The target is a bacterial cytoplasmic protein, or possibly one domain of it. The site considered here is largely helical, and a 93-residue minibinder is edited against it. Every structure and binding effect below is computed, and none of the binders has been made or assayed.

Target sequence: MKISVDDVKPAIMRLKRARGQLDAVIAGLENENECHDVITQLAAVSKAIDRAGYLVIATGMKQCYSGGIDIDSEHLEKMFLSLA

Starting binder: SAVELAVRLFEKAPNADAAQFAFEVIKQGDSREEQKEIVRHILDLLRDNPELLERFVEHVRENYEEMRRNGELDENDIRAIEALEEVYAEVRQ

Co-folded model of the target and the binder:
Amino acid sequence: MKISVDDVKPAIMRLKRARGQLDAVIAGLENENECHDVITQLAAVSKAIDRAGYLVIATGMKQCYSGGIDIDSEHLEKMFLSLA
Amino acid sequence: SAVELAVRLFEKAPNADAAQFAFEVIKQGDSREEQKEIVRHILDLLRDNPELLERFVEHVRENYEEMRRNGELDENDIRAIEALEEVYAEVRQ
């Protein structure tokens, strides 16, 4: 039983965008000393990654319920807390 | 259900992260009307705590603006925020 790539494609696209932003943060640290801008950009990357994770969790819940598969609520909570 | 988990998480920690998870749950609706029903369910579960309900909407709005500035928004994000705002307008009456 697998989550389809098509179902999580929006999360994949968010992760790919975040990866590009992280490359920019790394470049900023290597070449630039504007701490405020780099920290702000890094914070944005971190939040984007978290949002992708929440989307994956929500997508998985929908797919499992549609397939008649019951997922333990405590397990889902632990997954959320590991990202937050 | 996913809605009940999202509300429980927000009740325990009424922060931006829990609000964002609830927003991603809203986005699982396949239409604007389904998304509105999910929003109604969320807000109904919060109705006995108006301050918490207001904090939820505030966090979702703040997260949405952050996503907009960061270039993250897609059509489903736009549909979901519109569903939230339409239902919230009904509740405020």
């Amino acid at each position: 039983m697998k989550i389809s790539v098509d179902d999580v494609k929006p999360a994949i696209m968010r992760l790919k965008r975040a990866r590009g932003q992280l490359d920019a943060v790394i470049a900023g640290l290597e070449n630039e000393n504007e701490c405020h801008d780099v920290i702000t950009q890094l914070a944005a990357v971190s939040k984007a990654i978290d949002r992708a994770g929440y989307l994956v969790i929500a997508t998985g819940m929908k797919q499992c319920y549609s397939g008649g598969i019951d997922i333990d609520s405590e397990h889902l909570e632990k997954m959320f807390l590991s990202l937050a | 259900s996913a809605v009940e988990l999202a509300v429980r998480l927000f009740e325990k920690a009424p922060n931006a992260d829990a609000a964002q998870f609830a927003f991603e749950v809203i986005k699982q609706g396949d239409s604007r009307e389904e998304q509105k029903e999910i929003v109604r369910h969320i807000l109904d579960l919060l109705r006995d705590n108006p301050e918490l309900l207001e904090r939820f909407v505030e966090h979702v709005r703040e997260n949405y603006e952050e996503m907009r500035r960061n270039g993250e928004l897609d059509e489903n994000d736009i549909r979901a925020i519109e569903a939230l705002e339409e239902v919230y307008a009904e509740v405020r009456q």

One part of the site is rich in positive charge, from target R14, R17, K47 and R51. Another presents the nonpolar and aromatic side chains of Y54, L55, I57, M61, Y65, L76 and F80, alongside the charged K62 and E77. Each candidate is compared with the baseline, the best design up to that point, which is initially the starting binder. All edits are in the binder.

## Candidate 1: R8S/M67L

The R8S/M67L form of the binder is predicted to grip the target far less tightly. In the baseline, R8 of helix 1 hydrogen-bonds to target S73 and forms a salt bridge with E77, while M67 of helix 4 rests against target R51. Serine lacks arginine's reach and charge, but the variant cannot be placed reliably on the target, and neither edit can be singled out.

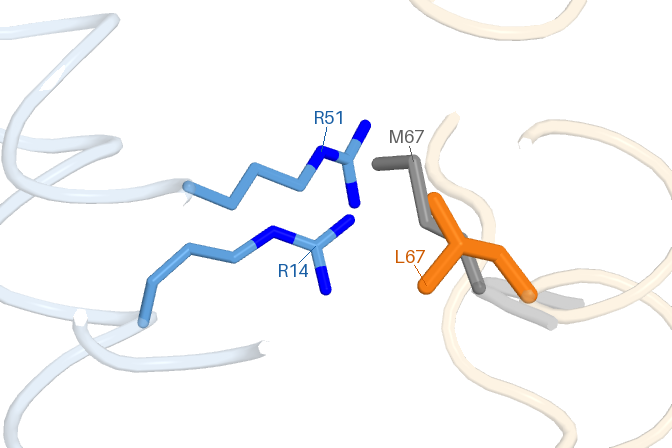
M67L is shown near target R14 and R51, with the old side chain gray, the new one orange and target residues blue. Dashes in these pictures mark polar contacts in a single prediction; the text counts only contacts that most of the models share.

## Candidate 2: E72Q

With E72Q, the binder's predicted hold on the target is looser. Loop residue E72 lies against target A48 and pairs with R51. The neutral glutamine instead makes hydrogen bonds involving target R14, R17, Q21 and the A44 backbone, and binder N70 loses its bond to Q21. These new bonds apparently do not replace a negative charge among so many arginines.

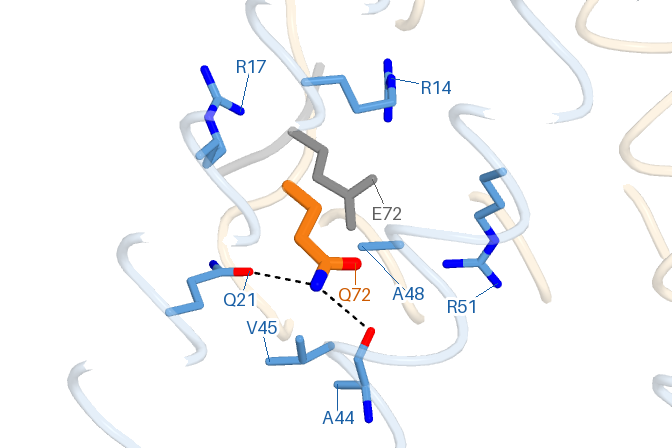
E72Q is shown with target R14, R17, Q21, A44, A48 and R51.

## Candidate 3: N63D

Should N63D be made, recognition of the target is expected to deteriorate sharply. N63, in helix 4, has no persistent contact with the target, and the aspartate variant yields no dependable model of the complex. The contacts do not explain the loss.

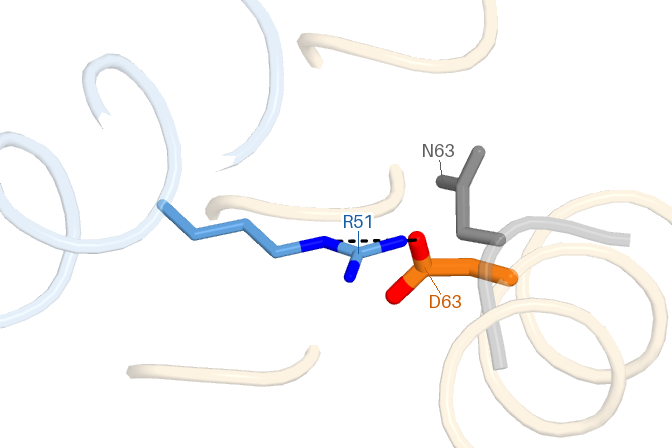
N63D is shown near target R51.

## Candidate 4: A13H/R55L

The A13H/R55L pair boosts predicted affinity for the target. Loop residue A13 makes no lasting contact, whereas histidine reaches target E77 and hydrogen-bonds to it. Binder K12 also settles against E77, and F21 against target L76. Position 55, in helix 4, stays out of the interface with either side chain. The histidine bond is a plausible cause, although an indirect contribution from L55 cannot be excluded. Both edits enter the baseline.

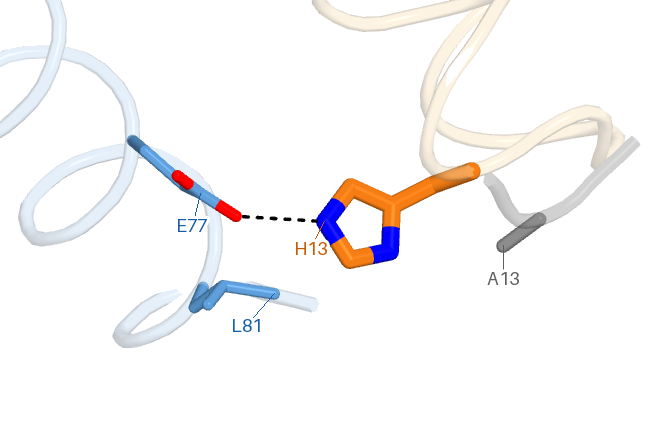
A13H is shown with target E77 and L81.

## Candidate 5: A18I/D74Y

The A18I/D74Y form is modelled as gripping the target much less tightly. In helix 2, isoleucine retains the contact of A18 with target F80, but neighbouring D17 loses both F80 and A84. Loop residue D74 only grazes target R14, while tyrosine lies against M13 and R14. Crowding near F80 or the loss of a negative charge near R14 could be responsible; this candidate cannot separate them.

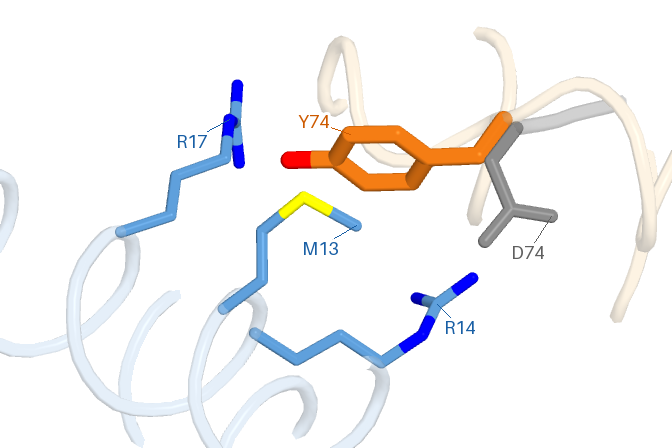
D74Y is shown with target M13, R14 and R17.

## Candidate 6: N70K

N70K leaves the computed hold on the target far looser. N70, in helix 4, hydrogen-bonds to target Q21 and has a backbone hydrogen bond with R17. Lysine keeps neither and puts a positive charge close to target K47, while binder G71 loses its bond to R17. Repulsion probably disturbs this stretch of the interface.

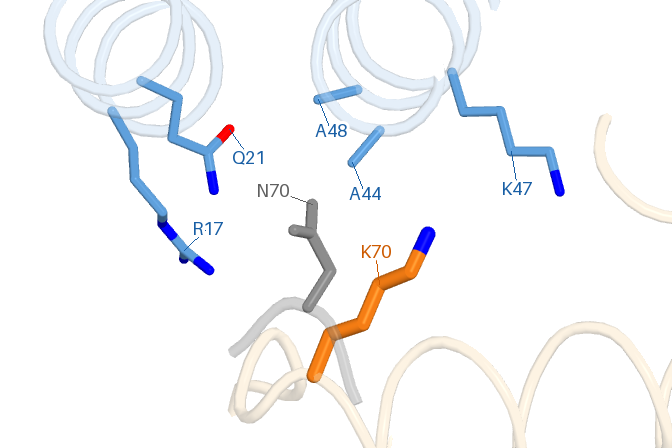
N70K is shown with target R17, Q21, A44, K47 and A48.

## Candidate 7: L5W/E66W

If L5W/E66W is introduced, predicted recognition deteriorates severely. In helix 1, tryptophan keeps the contacts of L5 with target M61, S73 and L76 and adds E77, but binder L9 loses E77 and F21 loses L76. In helix 4, E66 gives up salt bridges to target K47 and R51 for a ring lying against A44 and K47. Both excess bulk and lost charge pairing are credible causes.

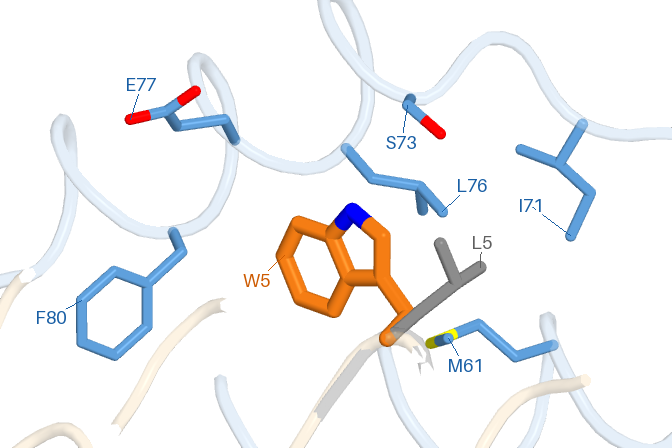
L5W is shown with target M61, I71, S73, L76, E77 and F80.

## Candidate 8: Q28E/D74L

The Q28E/D74L pair compromises predicted affinity. Q28, in helix 2, lies against target A58 and K62, with a backbone hydrogen bond to the latter. Glutamate keeps K62 and exchanges A58 for a hydrogen bond to T59, but forms no salt bridge. Leucine at 74 loses the marginal contact with target R14. Both candidates that remove D74 fare worse, which may reflect a useful charge, though each carries another edit.

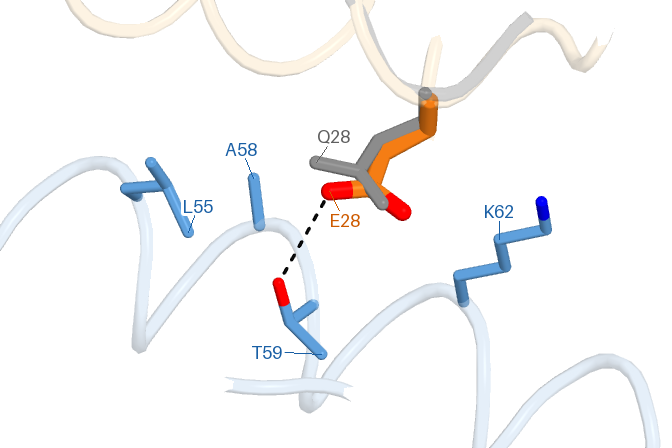
Q28E is shown with target L55, A58, T59 and K62.

## Candidate 9: V25E

The V25E binder is expected to grip the target far less tightly. V25, in helix 2, just brushes target A58, and the glutamate variant has no trustworthy bound arrangement. A charge may be poorly tolerated beside this nonpolar surface, or may unsettle the binder's own fold.

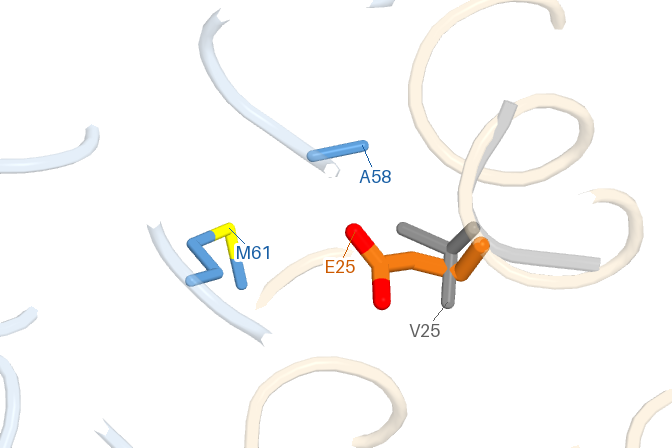
V25E, laid onto the earlier design's pose, is shown with target A58 and M61.

## Candidate 10: I78V

With I78V, the predicted hold is neither appreciably tighter nor looser. Neither side chain at this helix 5 position engages the target, so removing a methyl group plausibly matters little. The baseline retains isoleucine.

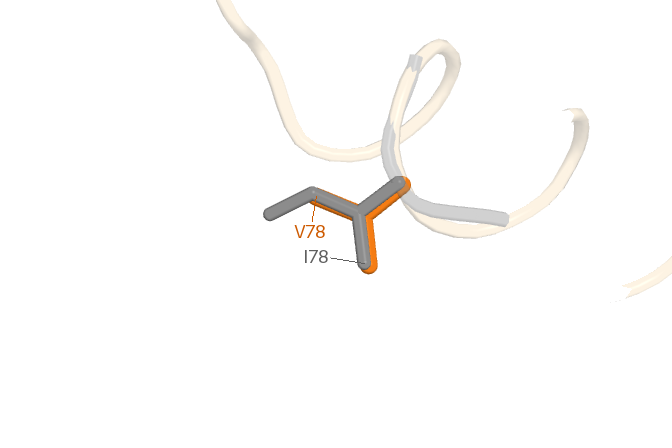
I78V is shown with no target residue close enough to be drawn.

## Candidate 11: Q20G/E72Q

Should Q20G/E72Q be made, recognition is predicted to deteriorate. Q20, in helix 2, rests against target R51 and Y54, whereas glycine only skims Y54. Q72 trades salt bridges with target R14 and R51 for hydrogen bonds involving R17, Q21 and A44. Because E72Q alone is unfavorable on the earlier baseline, it may account for the decline, leaving the cost of glycine uncertain.

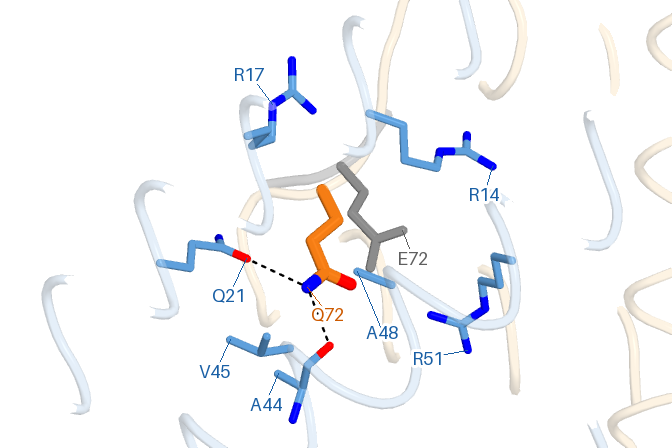
E72Q is shown with target R14, R17, Q21, A44, A48 and R51.

## Candidate 12: E24D

The E24D edit weakens computed affinity. E24, in helix 2, lies across target Y54 and L55. Aspartate keeps L55 and hydrogen-bonds to its backbone but no longer meets Y54, and binder D17 loses target A84. Since the charge is unchanged, the length of glutamate appears to matter.

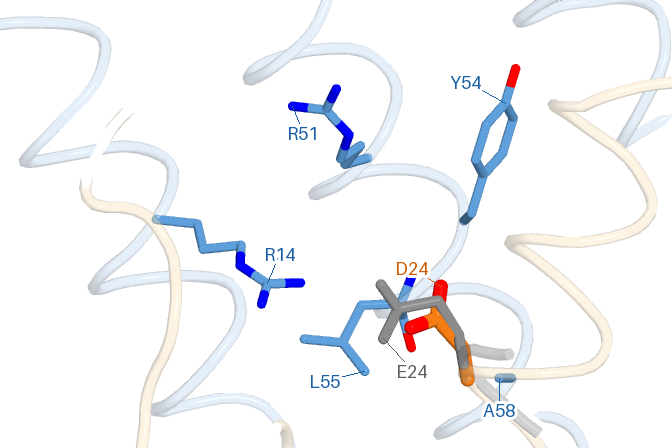
E24D is shown with target R14, R51, Y54, L55 and A58.

## Candidate 13: A2P

The A2P form is predicted to grip the target more tightly. A2, at the start of helix 1, makes only glancing contact with target M61, while the proline ring sits against both M61 and Y65. Proline is generally well tolerated at the beginning of a helix, and here it probably adds nonpolar contact at little structural cost. A2P joins the baseline.

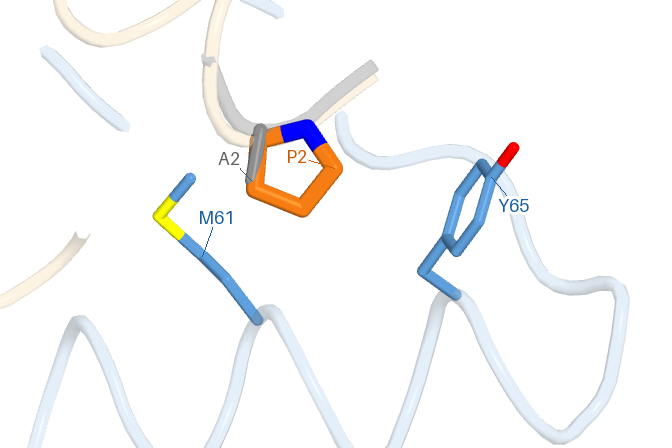
A2P is shown with target M61 and Y65.

## Candidate 14: A18L

A18L makes the modelled hold much looser. Leucine, like alanine, contacts target F80, but binder D17 loses F80 and A84, and F21 loses target L76. The same D17 contacts disappear in the candidate containing A18I. This single edit suggests that a larger side chain at 18 props helix 2 away from the target.

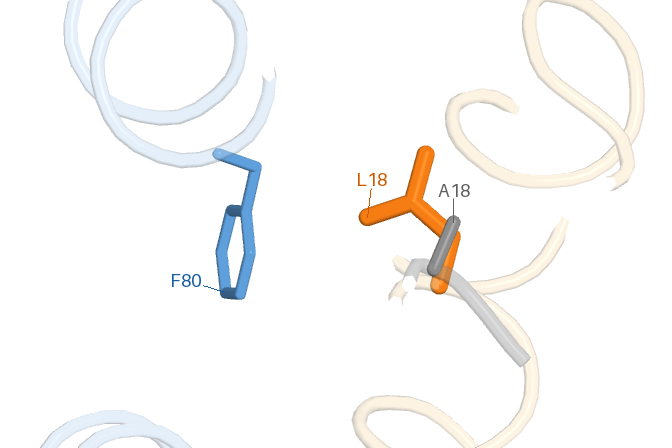
A18L is shown with target F80.

## Candidate 15: K12R

Should K12R be made, recognition is expected to continue essentially unaltered. In helix 1, arginine preserves the salt bridge of K12 with target E77, though not its close packing, and binder L5 gains contact with target Y65. Either positive side chain seems adequate, and lysine stays in the baseline.

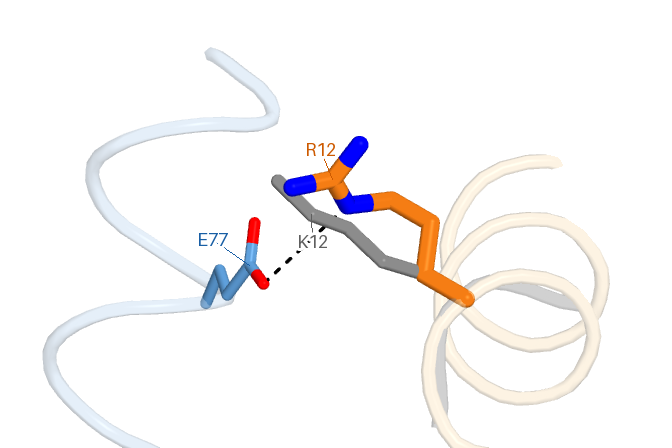
K12R is shown with target E77.

## Candidate 16: L9I

The L9I edit spares predicted affinity, leaving it about the same. L9, in helix 1, contacts target E77 and F80, while isoleucine contacts L76 and F80. The two isomers appear to cover this patch comparably, and the baseline keeps leucine.

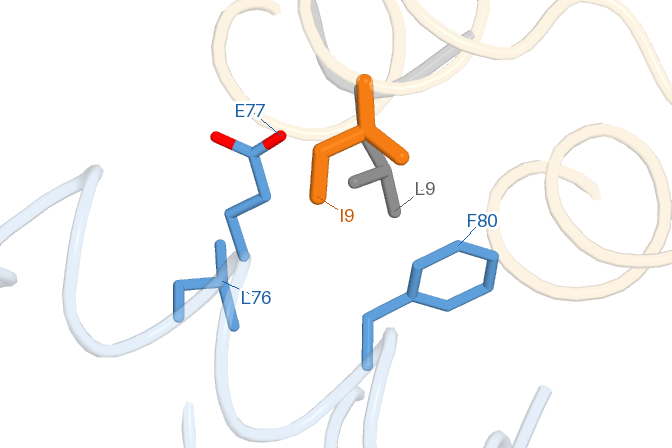
L9I is shown with target L76, E77 and F80.

## Candidate 17: F21L

The F21L form is computed to grip the target more tightly. F21, in helix 2, touches target Y54, I57, A58, M61, L76 and F80, of which leucine keeps only Y54 and I57. Elsewhere, binder S1 gains target Y65, H13 gains F80 and E72 pairs with R14, while L5 loses L76 and E24 loses its salt bridge to R14. The contacts at 21 alone do not explain the gain; the smaller side chain may let the surrounding interface seat better. F21L is carried forward.

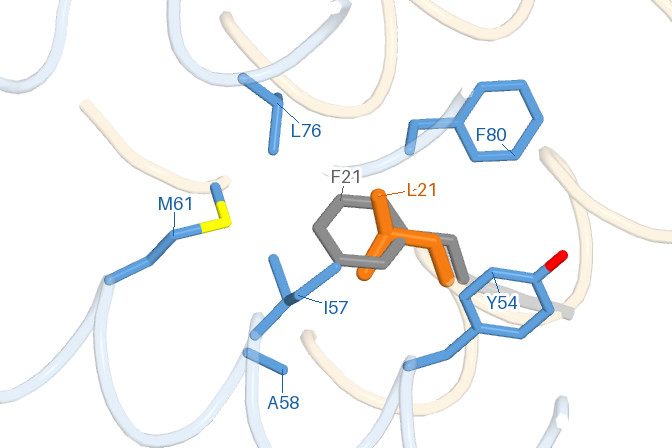
F21L is shown with target Y54, I57, A58, M61, L76 and F80.

## The resulting design

The best design overall carries A2P/A13H/F21L/R55L. It is predicted to bind far better than the starting binder, and its interface is modelled with confidence.

Final binder: SPVELAVRLFEKHPNADAAQLAFEVIKQGDSREEQKEIVRHILDLLRDNPELLELFVEHVRENYEEMRRNGELDENDIRAIEALEEVYAEVRQ

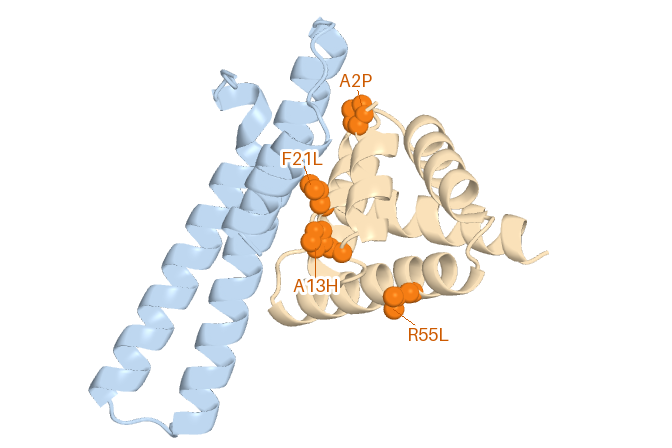
The final complex is shown with the target pale blue, the binder pale orange and side chains that differ from the start as orange spheres.

Over the target's nonpolar surface, the predictions favor side chains of modest size: binder proline at 2 against M61 and Y65, leucine or isoleucine at 9 and alanine at 18 against F80, and leucine at 21 against Y54 and I57. Binder glutamate at 24 suits target Y54 and L55 better than aspartate. Target E77 is served by lysine or arginine at binder position 12 and probably by histidine at 13, which is examined only together with R55L.

At the target's basic patch, the predictions favor acidic and neutral polar partners: binder E72 for R14 and R51, N70 for Q21 and, on less direct evidence, E66 for K47 and R51. They disfavor neutralizing binder E72, placing lysine at 70, enlarging A18, and introducing an acid at 25 or 63.